User: The target is ribosome-binding factor A from Profftella.

Target sequence: MNQKKNTLERLSRIENQIQRDISEIIAFDIQNPIINIITITEVKITLDYSYAKIFFTTFNKDISIKNILDNLSKAKNYIRFKLSKKLHIHTLPILNFFYDNSIENAMMISKLIDGVLNKNTNN

Starting minibinder: QRRFESLAELARWARRATRALKEYLEERAERGGGSEELAEEVRRIFAEFTKEFKEGLREVERRELQ

The predicted pose of the binder on its target:
């Protein structure tokens, strides 16, 4: 009996649903240009559904990450309220937003690798 | 072959690929590599990482910023 596996698969489906639902809320239900420019990249939720880590990134370079986080903090309760109308689970998680710097990290690593591998051409 | 259809997919790949690369390099540092075979393996892994990232970034930028 693979009860642990089924539980983790259900958790993953809920994480994906939350990602889609929050993306829709940010895109269509919030009139805040600072928030509208973000992309939700990943959701990680605790096994008891009490907390959700919401990771985001953006292509926009003019608005500071701190400013985006401040605006998300102010919109937190509204986002959670809209999520409650889309998500049909027993416990609605508390939302915490985190910046996803994975693309910036990968870009930096790629540039360093270019310098190492490509000695006969520009770095 | 399409690898990434969104900025979110690229970010998830970047996070996992960066972690895997870091773990590989840490393991290598502990064992003390020096052979030509190991150097070639490292170069191949580096090239694969860079190729995948650059191709993925171009594809996402083309779709998201047009």
């Amino acid at each position: 009996m693979n009860q642990k596996k089924n539980t983790l698969e259900r958790l993953s489906r809920i994480e994906n649903q939350i990602q889609r639902d929050i993306s829709e809320i940010i895109a269509f239900d919030i009139q805040n240009p600072i928030i509208n420019i973000i992309t939700i990249t990943e959701v990680k939720i605790t096994l008891d559904y009490s907390y959700a880590k919401i990771f985001f990134t953006t292509f926009n370079k003019d608005i500071s990450i701190k400013n985006i986080l401040d605006n998300l903090s102010k919109a937190k309760n509204y986002i959670r309220f809209k999520l409650s109308k889309k998500l049909h689970i027993h416990t609605l998680p508390i939302l915490n937003f985190f910046y996803d710097n994975s693309i910036e990290n990968a870009m930096m690593i790629s540039k360093l690798i270019d310098g190492v591998l490509n000695k006969n051409t520009n770095n | 072959q399409r690898r990434f259809e969104s900025l979110a997919e690229l970010a998830r790949w970047a996070r996992r690929a960066t972690r895997a690369l870091k773990e590989y390099l840490e393991e290598r540092a502990e064992r003390g590599g020096g052979s030509e075979e190991l150097a070639e393996e490292v170069r191949r892994i580096f090239a694969e990482f860079t190729k995948e990232f650059k191709e993925g970034l171009r594809e996402v930028e083309r779709r998201e910023l047009q």

Advisor: All structures and effects discussed here come from a structural model, so they are plausible predictions that no experiment has checked.

User: The first step is F46L in the binder's second helix. What happens?

Advisor: It is expected to enhance affinity and becomes the current lead. F46 packs against target I113 and L117, whereas leucine keeps only I113. The lost contact doesn't explain the gain, but a smaller hydrophobic side chain may fit more comfortably.

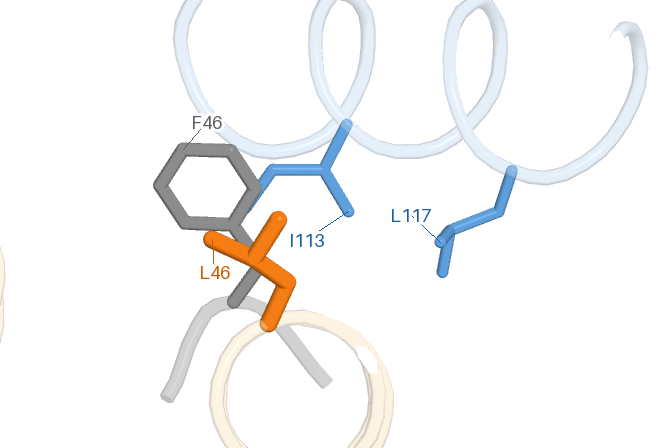
F46L beside target I113 and L117, with the old side chain gray, the new one orange and target residues blue. In every panel, a dashed line is a polar contact in that particular model; the text counts only contacts that most of the models share.

User: What about T50R with E64M, in the same helix?

Advisor: Predicted affinity is essentially unchanged, so neither is kept. T50 only grazes the target, while arginine packs on its I113 and forms a salt bridge with its D114, to no net benefit. Binder position 64 rests against target F59 with either side chain.

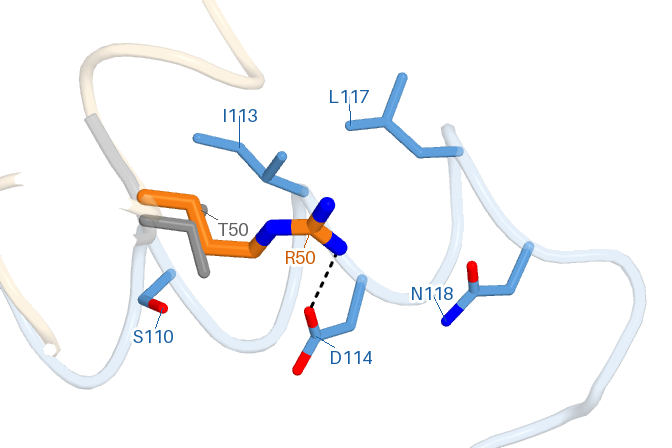
T50R with target S110, I113, D114, L117 and N118.

User: And F53P?

Advisor: This is predicted to be severely damaging. F53 lies against target I103, A106 and M107, and with proline the model finds no reliable binding arrangement. Proline removes the aromatic ring and probably disrupts the second helix too.

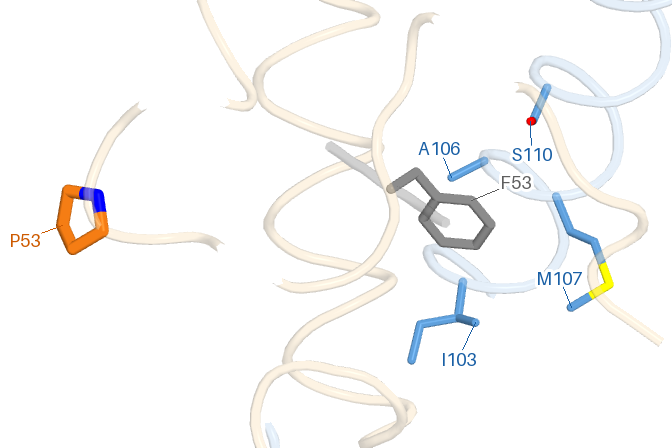
F53P, overlaid on the lead's pose, with target I103, A106, M107 and S110.

User: What does L21V do in the first helix?

Advisor: Predicted affinity decreases sharply. L21 only brushes target I109 and I113, and valine makes no consistent contact, although binder R15 gains a hydrogen bond to target S102. So small a contact hardly explains the drop; leucine may also support the binder's fold.

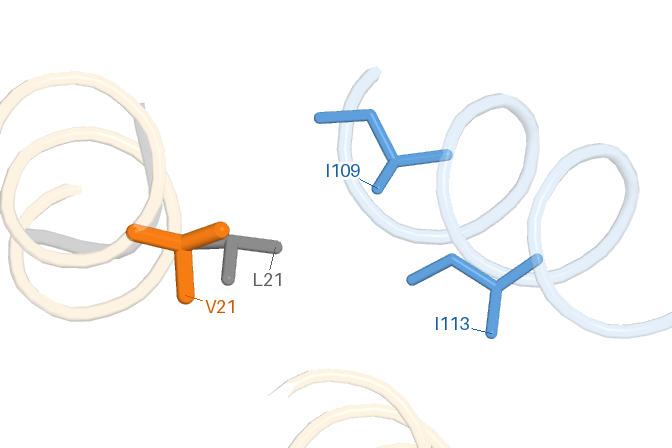
L21V near target I109 and I113.

User: How does T50R fare alone?

Advisor: It is predicted to be tolerated, with no real gain, and the lead stays as it is. Arginine again reaches target I113 and D114. The cost of pulling charged groups out of water may offset the salt bridge.

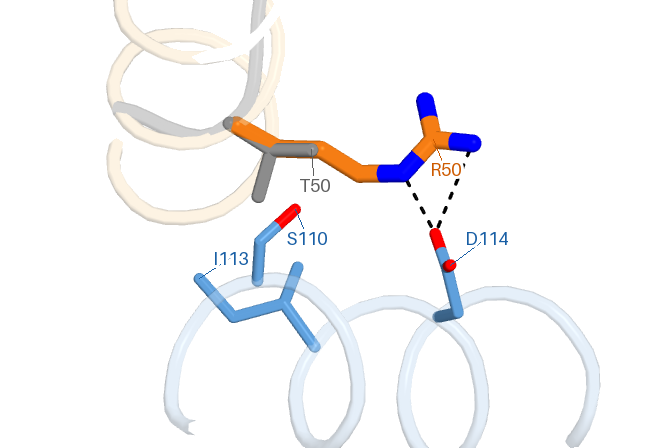
T50R alongside target S110, I113 and D114.

User: Suppose A11I and V60Y go in together, one on each helix?

Advisor: The pair is expected to reduce affinity greatly. A11 sits against target T41 and I103, and V60 against target F59, but the variant cannot be placed with confidence. Both new side chains are larger, so crowding is plausible, though neither can be singled out.

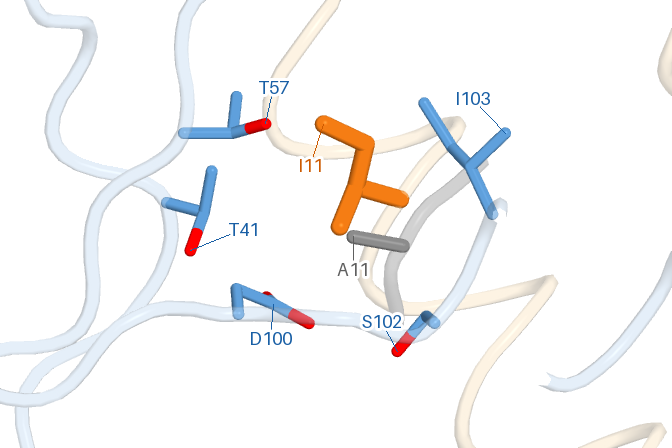
A11I among target T41, T57, D100, S102 and I103.

User: Back at binder position 46, what about L46I?

Advisor: A steep decrease in affinity is predicted. Leucine packs on target I113, while its isomer leaves the binding pose uncertain. Isoleucine branches right next to the backbone, unlike leucine or phenylalanine, which may suit both the helix and this contact poorly.

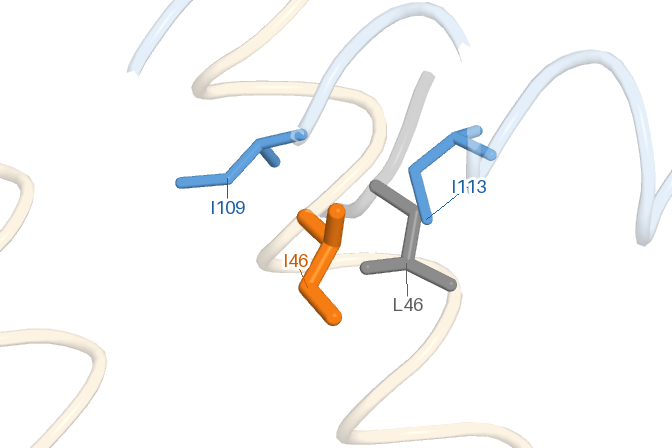
L46I next to target I109 and I113.

User: What comes of F53D with E61R?

Advisor: Together they are predicted to be highly damaging. The lead sets F53 on target I103, A106 and M107 and E61 on target F59; the variant has no dependable pose. A charge on that hydrophobic patch is probably costly, but E61R may contribute too.

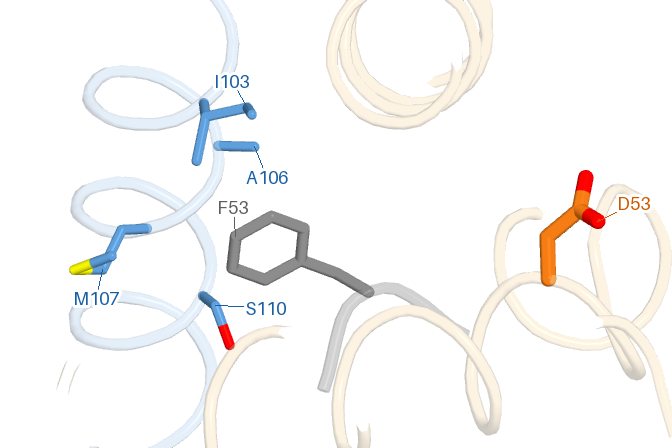
F53D, superimposed on the lead's pose, with target I103, A106, M107 and S110.

User: And L46T with A47F?

Advisor: Predicted affinity decreases by a wide margin. L46 contacts target I113 and A47 just skims target L117, and after the substitutions no convincing complex emerges. Threonine branches like isoleucine and is more polar, while phenylalanine adds bulk next door. Either could be responsible.

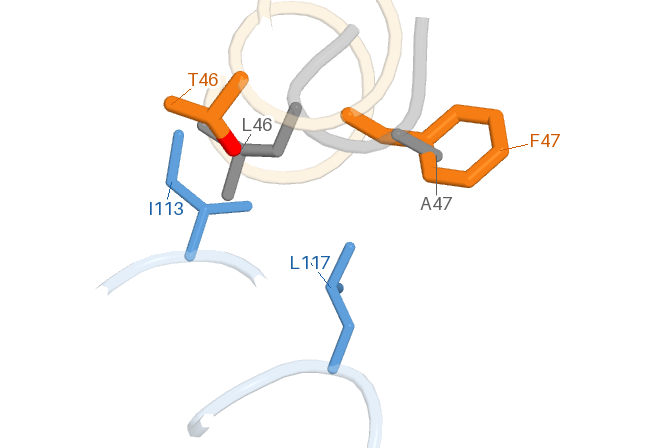
L46T and A47F with target I113 and L117.

User: One helical turn earlier, what does R43Y do?

Advisor: It is expected to reduce affinity, so it is not adopted. Both side chains pack on target L117, leaving no clear explanation in the contacts. A rigid ring may suit this spot less than a flexible chain.

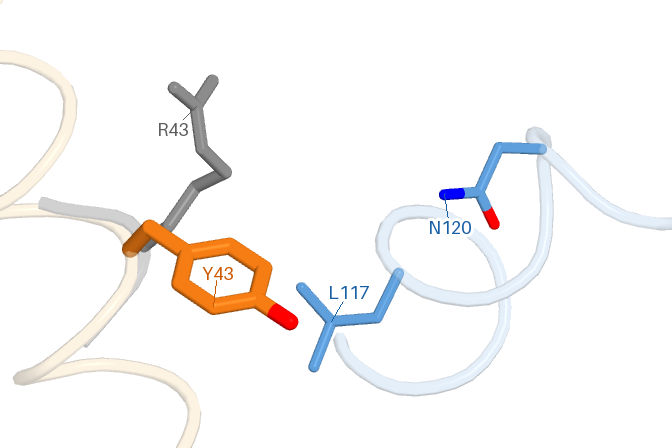
R43Y beside target L117 and N120.

User: What if T50R is combined with L10F in the first helix?

Advisor: Predicted affinity increases, and both substitutions join the current lead. F10 packs on target I103 as leucine does, and R50 again meets target I113 and D114. Binder A14 takes up a contact with I103 as L7 loses one, and binder F53 gains target S110. Since T50R alone is neutral, the larger ring at position 10 probably drives the gain, though it may need R50.

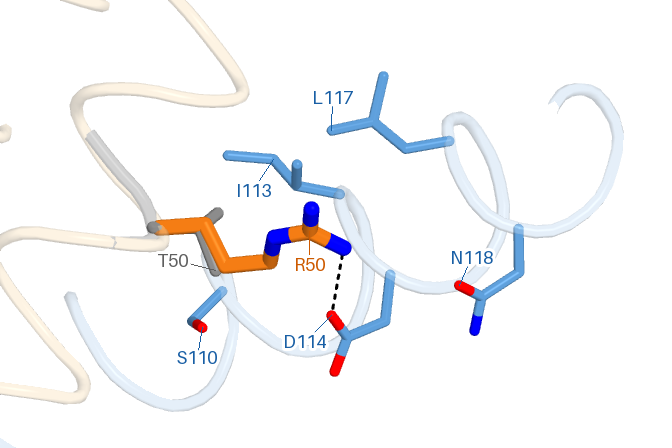
T50R shown with target S110, I113, D114, L117 and N118.

User: How about R15K with L57Y?

Advisor: This step is predicted to be advantageous, and both are carried forward. R15 forms salt bridges with target E42 and D100, and lysine keeps only the one to E42. In the second helix, L57 by now makes only glancing contact, whereas tyrosine packs against target F59, I103 and M107. Fuller coverage of that hydrophobic surface is a plausible cause, but neither substitution is tested alone.

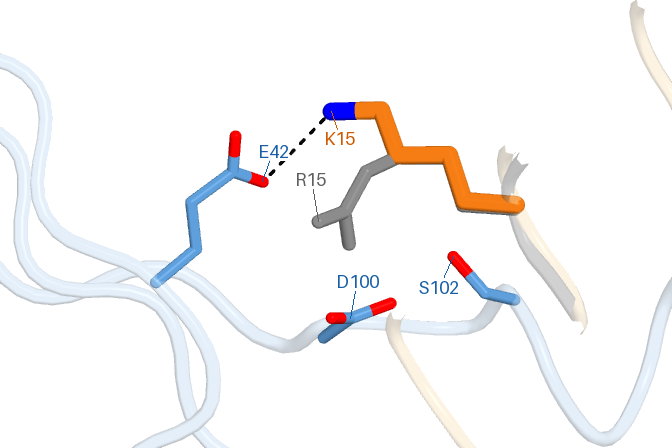
R15K near target E42, D100 and S102.

User: What follows from F53Y with K54H?

Advisor: The model predicts a large decrease in affinity. Y53 keeps target A106 and M107 but loses I103 and S110. H54 trades lysine's salt bridge with target D114 for a hydrogen bond to S110. Binder Y57 also loses target M107, while binder L7 gains target T58. A poorly accommodated hydroxyl, the missing charge pair or both could be the cause.

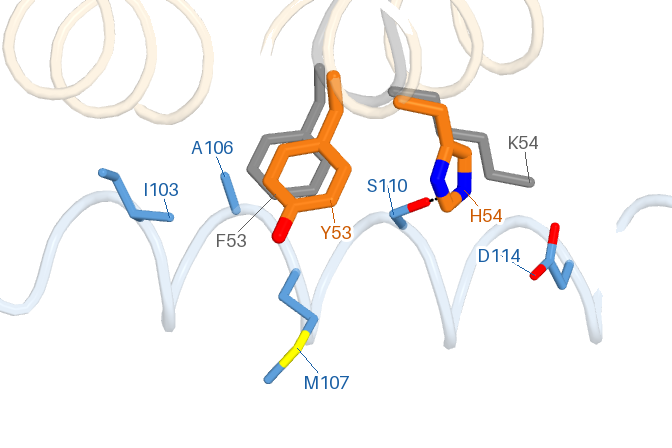
F53Y and K54H with target I103, A106, M107, S110 and D114.

User: And F53L by itself?

Advisor: It is expected to reduce affinity. Leucine still touches target A106 and M107 but no longer I103 or S110. Being hydrophobic is apparently not enough here, and phenylalanine's broad ring seems to fill the site better.

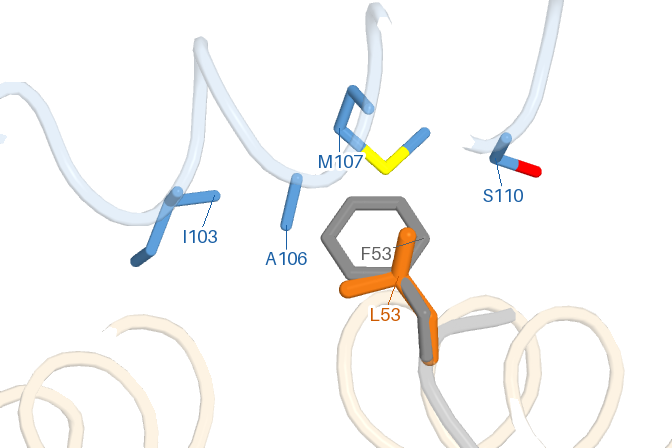
F53L facing target I103, A106, M107 and S110.

User: What about R43L with A47S?

Advisor: These are predicted to be tolerated without improving on the lead, so they are left out. R43 packs on target L117 and N120, while leucine only brushes those two and V116. Binder position 47 stays marginal, and binder R50 picks up L117, perhaps compensating.

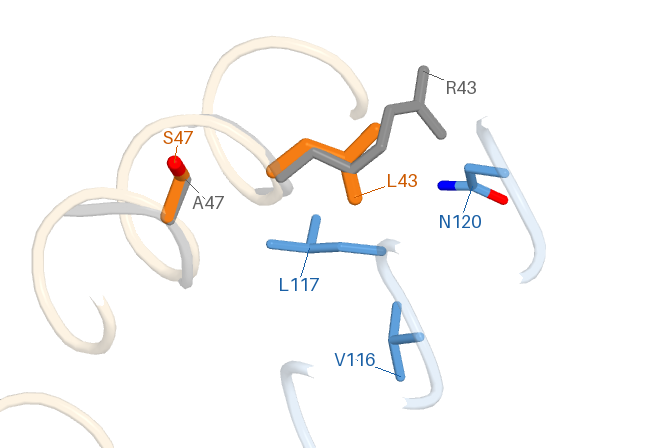
R43L and A47S near target V116, L117 and N120.

User: What is the effect of R50V?

Advisor: Predicted affinity holds about steady, and the lead keeps arginine. Valine gives up the salt bridge to target D114 but packs on I113 and S110, and binder F49 also reaches S110. Again, that salt bridge looks dispensable.

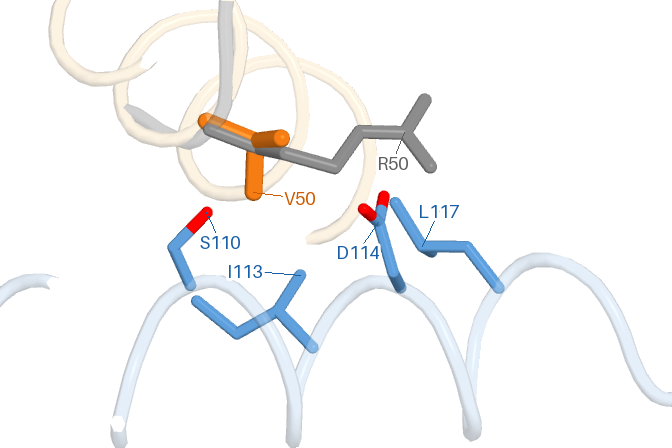
R50V with target S110, I113, D114 and L117.

User: Which design comes out best overall?

Advisor: The current lead, carrying L10F, R15K, F46L, T50R and L57Y. It is expected to have much higher affinity than the starting design, and its interface is modelled with confidence.

Final sequence: QRRFESLAEFARWAKRATRALKEYLEERAERGGGSEELAEEVRRILAEFRKEFKEGYREVERRELQ

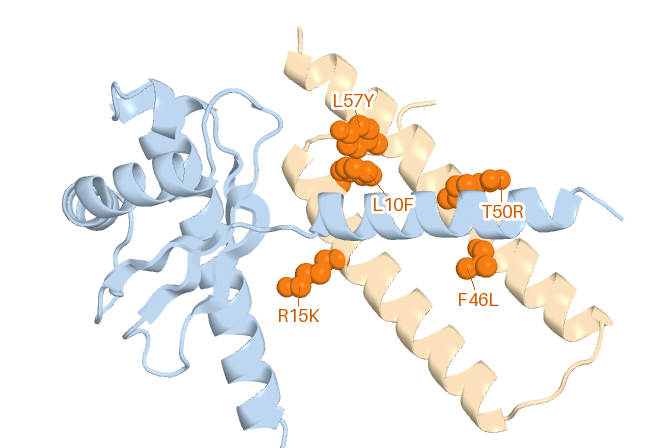
The final complex, with the target pale blue, the binder pale orange and side chains that differ from the start as orange spheres.

User: So what does this target want from a binder?

Advisor: The predictions favor well-fitted hydrophobic side chains along the target's helix from I103 to I113 and on its loop residue F59. Binder position 53 prefers phenylalanine over every alternative tried, and position 46 prefers leucine. Aromatic F10 and Y57, both against target I103, belong to favored pairs of substitutions. Binder L7, A11 and F49 add further packing, although their individual contributions are untested.

Around this core, the best design pairs K15 with target E42 and K54 with target D114, and R12 hydrogen-bonds to the backbone of target T41. Binder position 50 is permissive, accepting threonine, arginine or valine.

The predictions argue against proline or leucine at binder position 53, isoleucine at 46, valine at 21 and tyrosine at 43. With less certainty, because these come in pairs, they also disfavor polar groups at 46 or 53, histidine at 54, arginine at 61 and extra bulk at 11, 47 or 60.